# Editing a minibinder against methylated-DNA–protein-cysteine methyltransferase

The target is methylated-DNA–protein-cysteine methyltransferase from Thermotogota, an enzyme that repairs DNA by moving alkyl groups onto one of its own cysteines. The sequence used here may be just one domain of the protein.

Target sequence: MDCGFVSTKIGFVSVYVERGAVTRIEFAKKCEGKVSSEILKQLEQYFEGKRKTLDFPVRFSGTEFQKKVWNELRKIPYGKTVSYGELARKLNTSPRAIGQALKANPLPVYFPCHRVVAKGSIGGFSGGLEWKKMLLELERCNL

The binder is a 69-residue minibinder with three helices.

Starting design: GLSEEEYNALMLKYLLQNKPELGEEYWDMADEYEEQYFNSSDPEEREAFDEDFDDRLEDFFEEFEKILQ

The predicted pose of the binder on its target:
């Protein structure tokens, strides 16, 4: 398994690649290895506020429901947010099921789960709320 | 076979199309959960809200299935 990392203002983000496709992204971890310069460049540009969309190849698994939720995340525009309830209504499900699917997201940032918030609060984030706050502030400041 | 989430999504879709007053009851329950869960910082409270919602959801769809028969 090949891996790499990028530096951000609050720590490292690691990326894991199999056969040319990204399979996992993790916050607050550093993995020293070899990953294509294009994948690392896109992540670096995103965390520098210079790129709004990640389009490198991905490979991931999940239930049909999880994949449906993760794909809906990519429709939330950069710098915008939706609530768990809004997404639940769109997908005919519950805020609890949405939260569970977001927690299982193997590719945060690529599937922008940080853009889902609760009404009146930031909500949850499996990478930790400081990472969610940083991502939301990064996007807000670079619209 | 369908997962529980996939089954519930299909049942909810059918309910919203055919029984809008029950759909409104569902969304009231879902909105209450979201407000309770995400405005709590206590892990034990969050776990209790999860369990309560799971129980209420199970009861809700069981009652809905009886109506369909």
């Amino acid at each position: 398994m090949d891996c790499g990392f990028v530096s951000t203002k609050i720590g490292f983000v690691s990326v894991y690649v199999e056969r040319g496709a990204v399979t996992r992204i993790e916050f607050a971890k550093k993995c020293e290895g070899k990953v294509s310069s294009e994948i690392l460049k896109q992540l670096e540009q995103y965390f520098e506020g210079k790129r709004k969309t990640l389009d490198f190849p991905v490979r991931f698994s999940g239930t049909e429901f999880q994949k449906k939720v993760w794909n809906e995340l990519r429709k939330i525009p950069y710098g915008k947010t939706v609530s768990y309830g809004e997404l639940a209504r769109k997908l005919n499900t519950s805020p609890r099921a949405i939260g569970q699917a977001l927690k299982a997201n193997p590719l945060p940032v690529y599937f922008p789960c940080h853009r889902v918030v609760a009404k009146g609060s930031i909500g949850g984030f499996s990478g930790g709320l400081e990472w969610k706050k940083m991502l939301l502030e990064l996007e807000r400041c670079n619209l | 076979g369908l997962s529980e989430e996939e089954y519930n999504a299909l049942m909810l879709k059918y309910l919203l199309q055919n029984k809008p007053e029950l759909g409104e009851e569902y969304w009231d329950m879902a909105d209450e959960y979201e407000e309770q869960y995400f405005n709590s910082s206590d892990p034990e409270e969050r776990e209790a809200f999860d369990e309560d919602f799971d129980d209420r959801l199970e009861d809700f769809f069981e009652e809905f299935e009886k109506i369909l028969q």

The site on the target spans helices and loops. The helices supply nonpolar surface at Phe65, Tyr84, Ala88 and Pro95, and positive charge at Lys68, Arg89, Arg96 and Lys103. The loops include Asn92 to Ser94 and a stretch between Val117 and Gly124. All structures and binding effects described here are computed, and none has been tested by experiment.

Each variant is made from the best design so far and compared with it. Edits always refer to the binder.

## 1. A9M

As far as binding the target goes, A9M is predicted to be neutral. Ala9, in the binder's first helix, only grazes the target's Leu91 and Asn92. The longer, flexible methionine reaches the target's Phe65, and an aromatic ring is a natural partner for it. That contact alone brings no clear benefit, so the starting design stays.

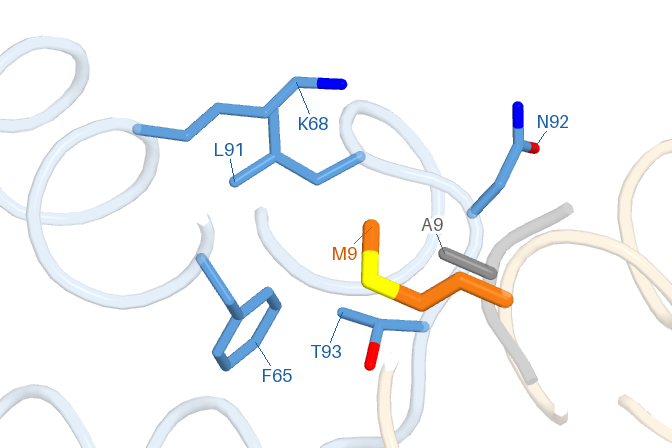
A9M near target Phe65, Leu91 and Asn92, with the old side chain gray, the new one orange and the target's residues blue. Here and below, any dashes link polar atoms that lie close in one sampled model; the discussion ignores those that don't recur across predictions.

## 2. Y26N/F38I

Y26N/F38I is a large predicted loss for binding. Both positions lie in the binder's second helix. Tyr26 hydrogen-bonds to the backbone of target Thr93 and Ser94, while Phe38 rests against target Tyr84, Ala118 and Gly123 and makes a backbone hydrogen bond to Ser121.

The variant cannot be placed reliably on the target, so we have no new contacts to read. Asparagine may be too short to replace tyrosine, and branched isoleucine may fit poorly where a flat ring sat. Either could be responsible, and both edits are dropped.

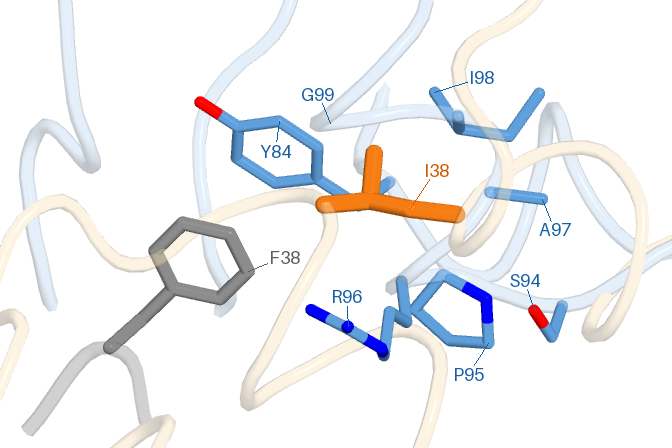
F38I, with the variant laid onto the earlier design's pose, near target Tyr84, Pro95 and Gly99.

## 3. F38Y

The F38Y variant should bind the target more tightly than the best design so far, according to the prediction. Tyr38 keeps the ring against target Tyr84, Ala118 and Gly123, and the backbone hydrogen bond to Ser121 survives. The added hydroxyl might suit the polar edge of this loop, but the contacts are unchanged and do not explain the gain. F38Y is carried forward.

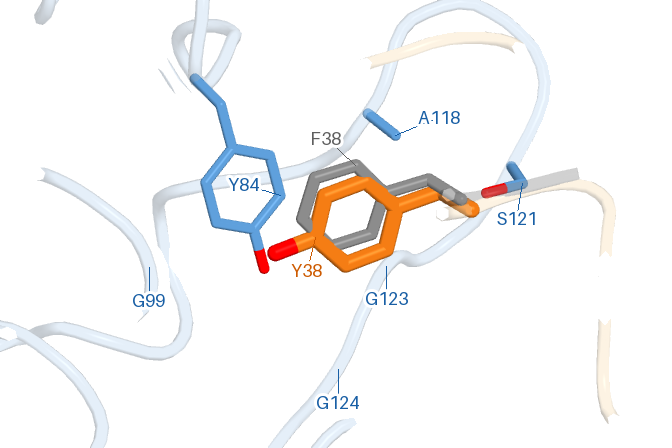
F38Y among target Tyr84, Ala118, Ser121 and Gly123.

## 4. Y33W/F60I

Y33W/F60I is expected to destabilize the complex. Tryptophan at position 33, in the second helix, lies against target Pro95 and Arg96 just as tyrosine did. Position 60, in the third helix, has no consistent contact with the target before or after the edit.

Elsewhere, binder Tyr26 picks up a hydrogen bond to the backbone of target Ser94, while binder Asp54 stops lying against target Arg96. The larger ring may disturb the arrangement around that arginine, or Ile60 may alter the binder's own packing. Neither edit is kept.

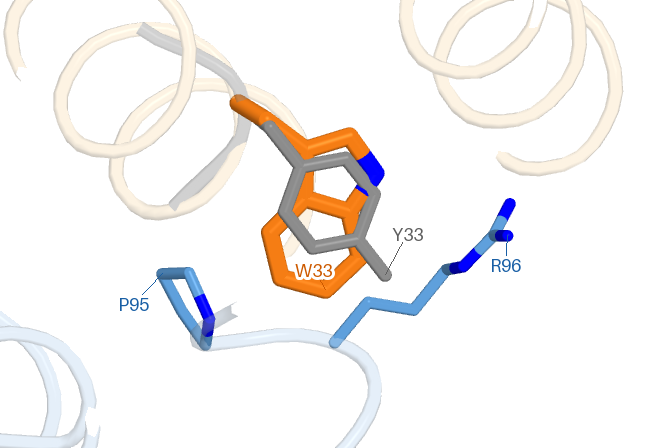
Y33W beside target Pro95 and Arg96.

## 5. E5D/E34R

With E5D/E34R on the binder, predicted binding falls sharply, and no dependable bound position emerges. Glu5, in the first helix, normally leans on target Phe65. Glu34, in the second, lies against target Tyr84 and Pro95 and hydrogen-bonds to the backbone of Gly85 and Lys119.

A carboxylate is well suited to accepting hydrogen bonds from backbone amides, which arginine's positive tip cannot do. That is a plausible cause, but position 5 is shortened at the same time and may also contribute. The F38Y design remains the best so far.

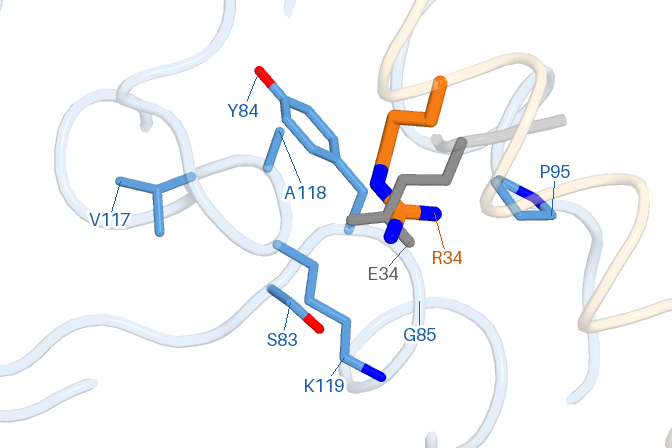
E34R near target Tyr84, Gly85, Pro95 and Lys119.

## 6. A30S/D31E

If the binder is given A30S/D31E, it is predicted to bind much worse. In the second helix, Ala30 touches target Pro95 and Asp31 forms a salt bridge with target Arg89. Both edits look mild, yet the variant has no trustworthy placement on the target. Serine may put a hydroxyl into a snug nonpolar contact, and glutamate may carry the charge too far for the salt bridge. We cannot separate these effects, and the pair is discarded.

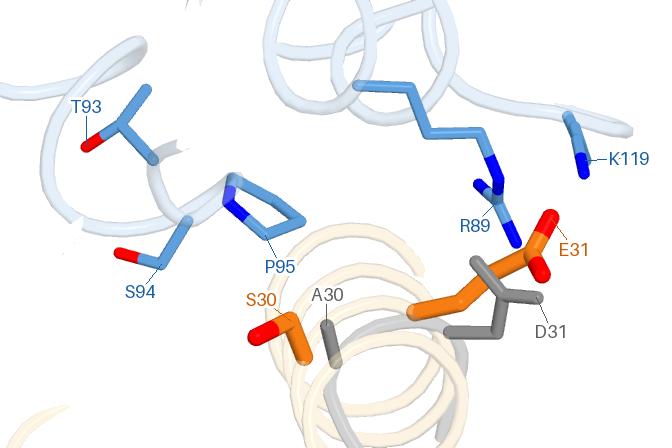
A30S/D31E, with the variant laid onto the earlier design's pose, near target Arg89 and Pro95.

## 7. Y38E/D54R

For binding the target, Y38E/D54R is predicted to be strongly detrimental. The first edit removes the ring that covers target Tyr84, Ala118 and Gly123. The second, in the third helix, replaces an aspartate that lies against target Arg96 and forms a salt bridge with it.

The way the variant binds is left unresolved. Lost aromatic packing and repulsion between two arginines are both reasonable explanations, and neither edit goes forward.

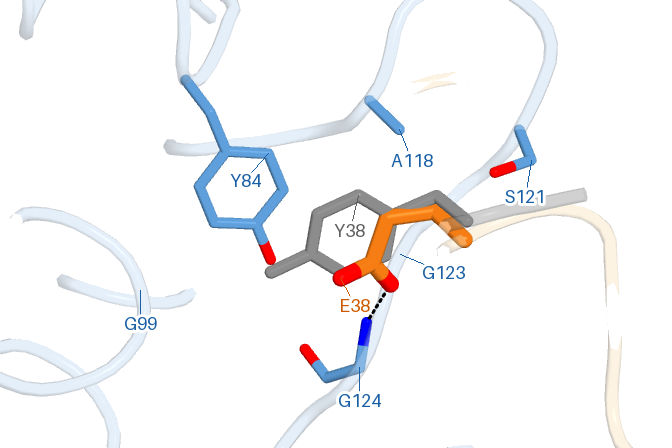
Y38E near target Tyr84, Ala118, Ser121 and Gly123.

## 8. F53E

F53E is a large loss for computed binding. Phe53, in the third helix, sits against target Ser94 and Arg96, and an aromatic face is a good partner for arginine's flat, charged end. Glutamate offers an opposite charge but gives up that broad surface, and the variant finds no reliable bound position. In this version of the binder, the charge apparently does not make up for the ring. Phe53 stays.

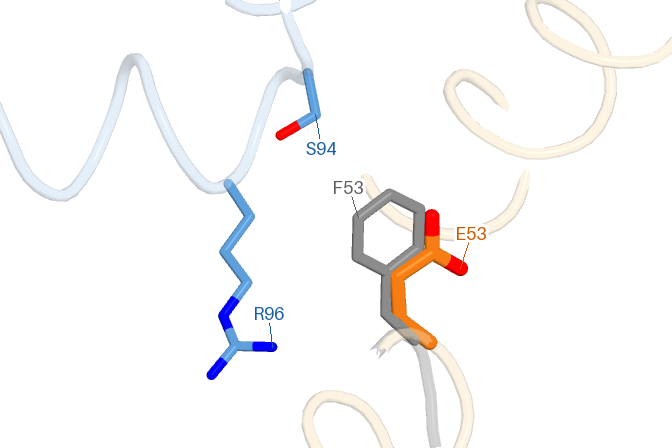
F53E beside target Ser94 and Arg96.

## 9. E34K/D50E

The E34K/D50E variant is expected to bind much less tightly than the best design so far. Lysine, like arginine in variant 5, removes the carboxylate that meets the backbone of target Gly85 and Lys119. Binder Asp50, in the third helix, lies against target Arg96 and forms a salt bridge with it, and glutamate keeps that charge on a longer arm.

No credible complex results, and the edits are dropped. Both positive replacements for Glu34 have fared badly, although each came with a second edit.

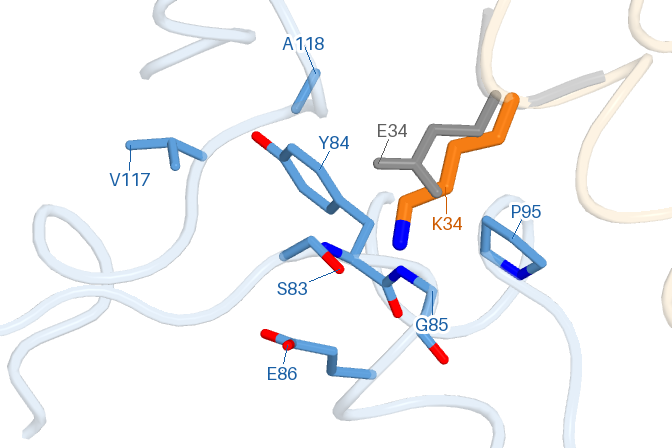
E34K, with the variant laid onto the earlier design's pose, near target Tyr84, Gly85 and Pro95.

## 10. W27F

W27F is predicted to destabilize the complex severely. Trp27, in the second helix, spreads over target Ala88 and Arg89. Phenylalanine is still aromatic, but with it the binder can no longer be positioned with any certainty. As this is the only edit, we can infer that the position needs something particular to tryptophan, probably its larger ring system. Trp27 is retained.

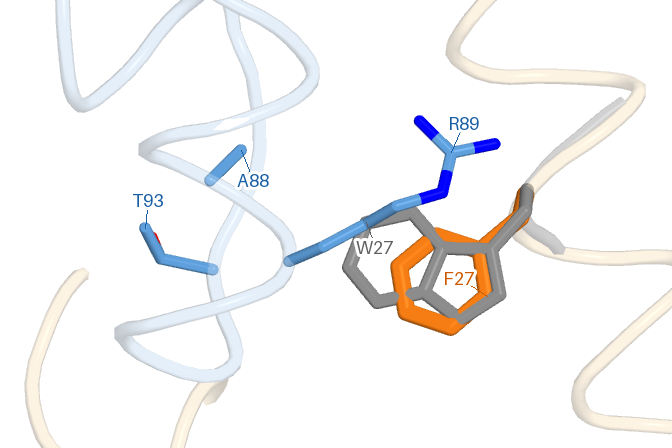
W27F, with the variant laid onto the earlier design's pose, near target Ala88, Arg89 and Thr93.

## 11. Y38P/D50E

With Y38P/D50E on the binder, expected binding drops steeply, again without a reliable picture of the complex. Proline removes the ring of Tyr38 and can distort a helix, which may also upset the backbone hydrogen bond to target Ser121. D50E once more lengthens a partner of target Arg96. It appears only alongside drastic edits, so its own effect is unclear. Neither edit is adopted.

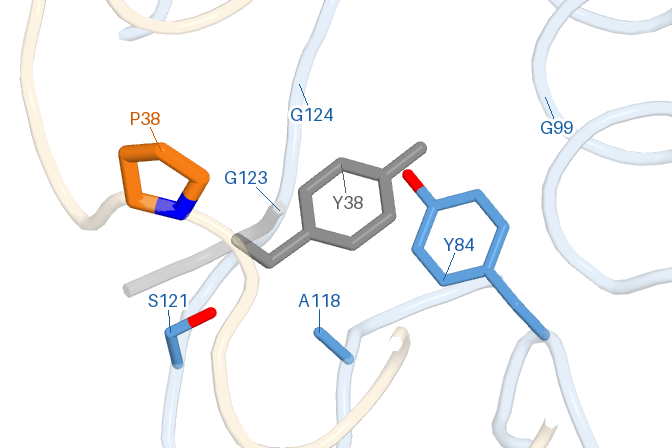
Y38P near target Tyr84, Ala118, Ser121 and Gly123.

## 12. A9M/L12V

Given A9M/L12V, the binder is predicted to bind the target much better. Both edits are in the first helix. Ala9 only brushes target Asn92, whereas Met9 lies against target Phe65 and Lys68. Valine keeps the contact that Leu12 made with Asn92, using a smaller side chain.

A9M alone was neutral in variant 1, where it reached Phe65 but not Lys68. Perhaps valine lets the helix settle so that methionine fits better. However, L12V is not tested alone, and Tyr38 is now present too, so the credit goes to the pair. Both edits are carried forward, joining F38Y.

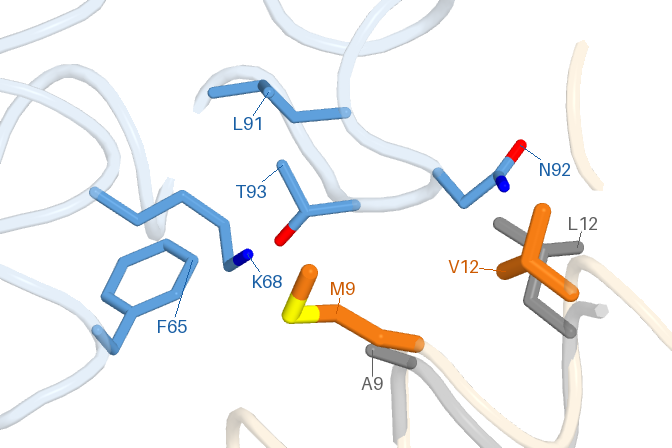
A9M/L12V near target Phe65, Lys68 and Asn92.

## 13. E5D/Y33W

In terms of predicted binding, E5D/Y33W is strongly detrimental. The edited positions keep their partners: Asp5 still touches target Phe65, and Trp33 still meets target Pro95 and Arg96. Binder Asp50 and Asp54, however, both lose their close packing with Arg96.

The change at Asp54 echoes variant 4 and suggests that tryptophan shifts the surroundings of the arginine. It does not show that tryptophan causes the drop, since Asp5 is also present. Both edits are set aside.

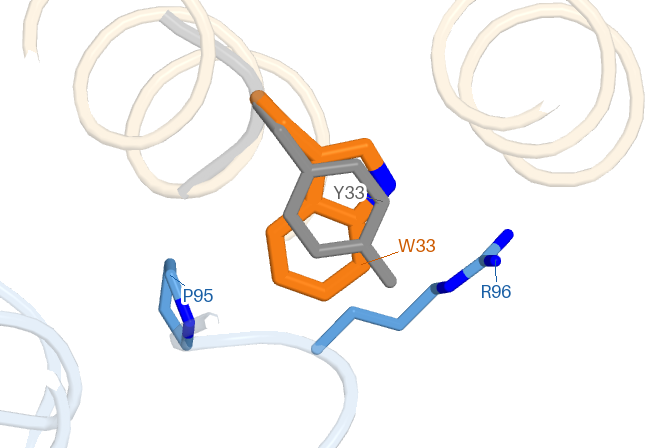
Y33W next to target Pro95 and Arg96.

## 14. Y33W/F53E

Y33W/F53E is binding-neutral in the prediction. Trp33 keeps the contacts with target Pro95 and Arg96, while Glu53 trades phenylalanine's contacts with Ser94 and Arg96 for a salt bridge to Arg96. Binder Glu34 gains a contact with target Ala118, binder Asp50 gains a backbone hydrogen bond to Arg96, and binder Asp54 again loses its packing there.

Compare variant 8, where F53E alone was very damaging. The larger ring at position 33 may replace some lost surface, or the edited first helix may make the binder more tolerant. With no gain, the best design so far is unchanged.

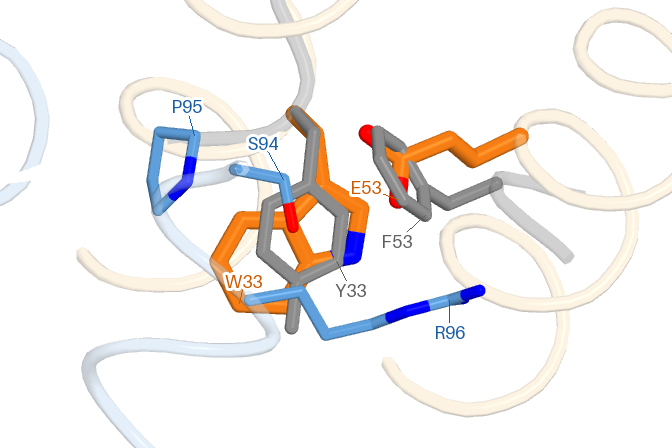
Y33W/F53E around target Ser94, Pro95 and Arg96.

## 15. Y26F/E58A

The Y26F/E58A variant should, by the prediction, bind far less tightly than the best design so far. Phe26 rests against target Thr93 and Ser94, but it lacks tyrosine's hydroxyl and the hydrogen bond to the Thr93 backbone disappears. Binder Met9 also picks up a contact with target Leu91.

Position 58, in the third helix, makes no lasting contact with the target in either form. The missing hydrogen bond is therefore the likelier cause, though an indirect effect of E58A is possible. Neither edit is kept.

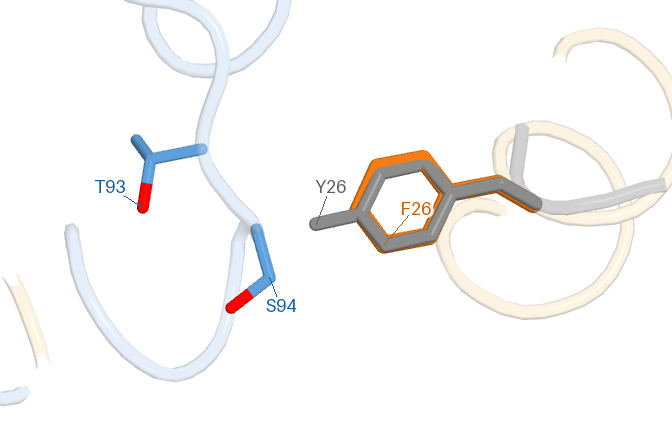
Y26F beside target Thr93 and Ser94.

## 16. E5D

On its own, E5D is computed to destabilize the complex greatly. Aspartate touches target Phe65 just as glutamate does, so the contacts do not account for the loss. With one less methylene, it may offer the ring less nonpolar surface and hold its charge too close.

This result also bears on variants 5 and 13, where E5D could explain much of the damage. Glu5 stays.

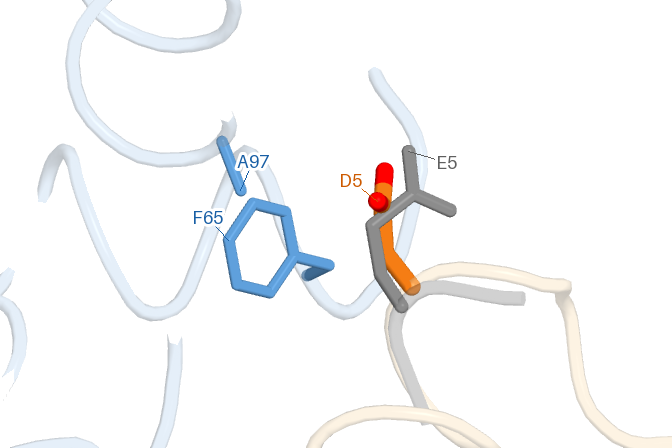
E5D near target Phe65 and Ala97.

## 17. E5S/Y26A

With E5S/Y26A on the binder, predicted binding is far lower, and the variant has no convincing position on the target. Serine shortens the side chain facing target Phe65, and alanine removes the ring and hydroxyl that reach the backbone of target Thr93. The result agrees with earlier losses at both positions without telling us which matters more. The pair is discarded.

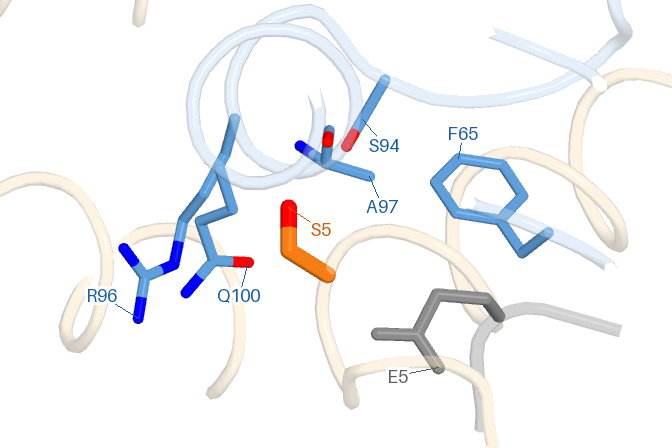
E5S, with the variant laid onto the earlier design's pose, near target Phe65, Ala97 and Gln100.

## 18. K66A

If the binder is given K66A, it will likely bind no differently, by the computed estimate. Position 66 lies near the end of the third helix, and neither lysine nor alanine makes regular contact with the target. A neutral result fits that location, and the edit is not adopted.

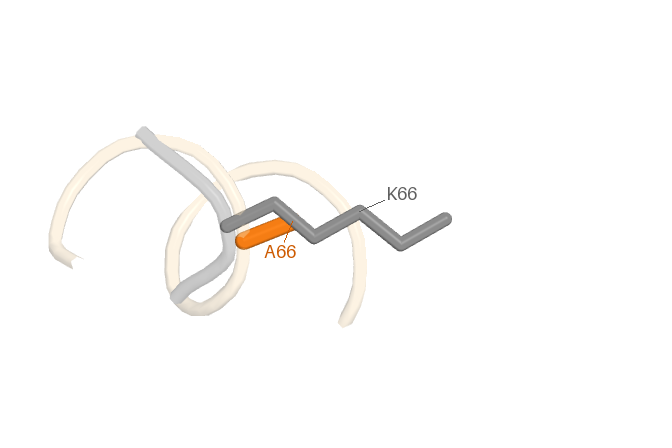
K66A, with no target residue close enough to be drawn.

## What this target wants from a binder

The best design overall is variant 12, which carries A9M/L12V/F38Y. It is predicted to bind much better than the starting design, and its interface is modelled with confidence.

Final design: GLSEEEYNMLMVKYLLQNKPELGEEYWDMADEYEEQYYNSSDPEEREAFDEDFDDRLEDFFEEFEKILQ

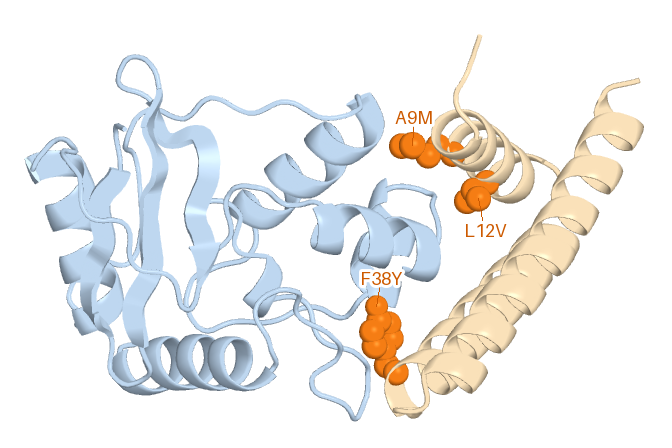
The whole final complex, with the target pale blue, the binder pale orange and the side chains that differ from the start as orange spheres.

In the binder's first helix, the predictions favor Glu5 against target Phe65, and Met9 together with Val12 to cover target Phe65, Lys68 and Asn92.

The second helix carries most of the interface. The predictions favor Trp27 over target Ala88 and Arg89, and Tyr38 against target Tyr84, Ala118 and Gly123. With less certainty, because they were edited only in pairs, they favor Tyr26 for its hydrogen bond to the target's Thr93 backbone, a small Ala30 at Pro95, Asp31 opposite Arg89, and Glu34 at the Gly85 backbone. Binder Tyr37, never edited, also hydrogen-bonds to target Lys103 in the final model.

Around target Arg96, the favored arrangement combines rings and acids: binder Tyr33 and Phe53 supply surface, while Asp50 and Asp54 form salt bridges. Trp33 with Glu53 is a comparable alternative.

The predictions argue most directly against shortening Glu5, shrinking Trp27, or making Phe53 acidic with no other change. Paired edits also caution against losing the hydroxyl at position 26 or the ring at 38, and against positive charge at 34 or 54. Even an edit as conservative as E5D or W27F can bring a large predicted loss at this site.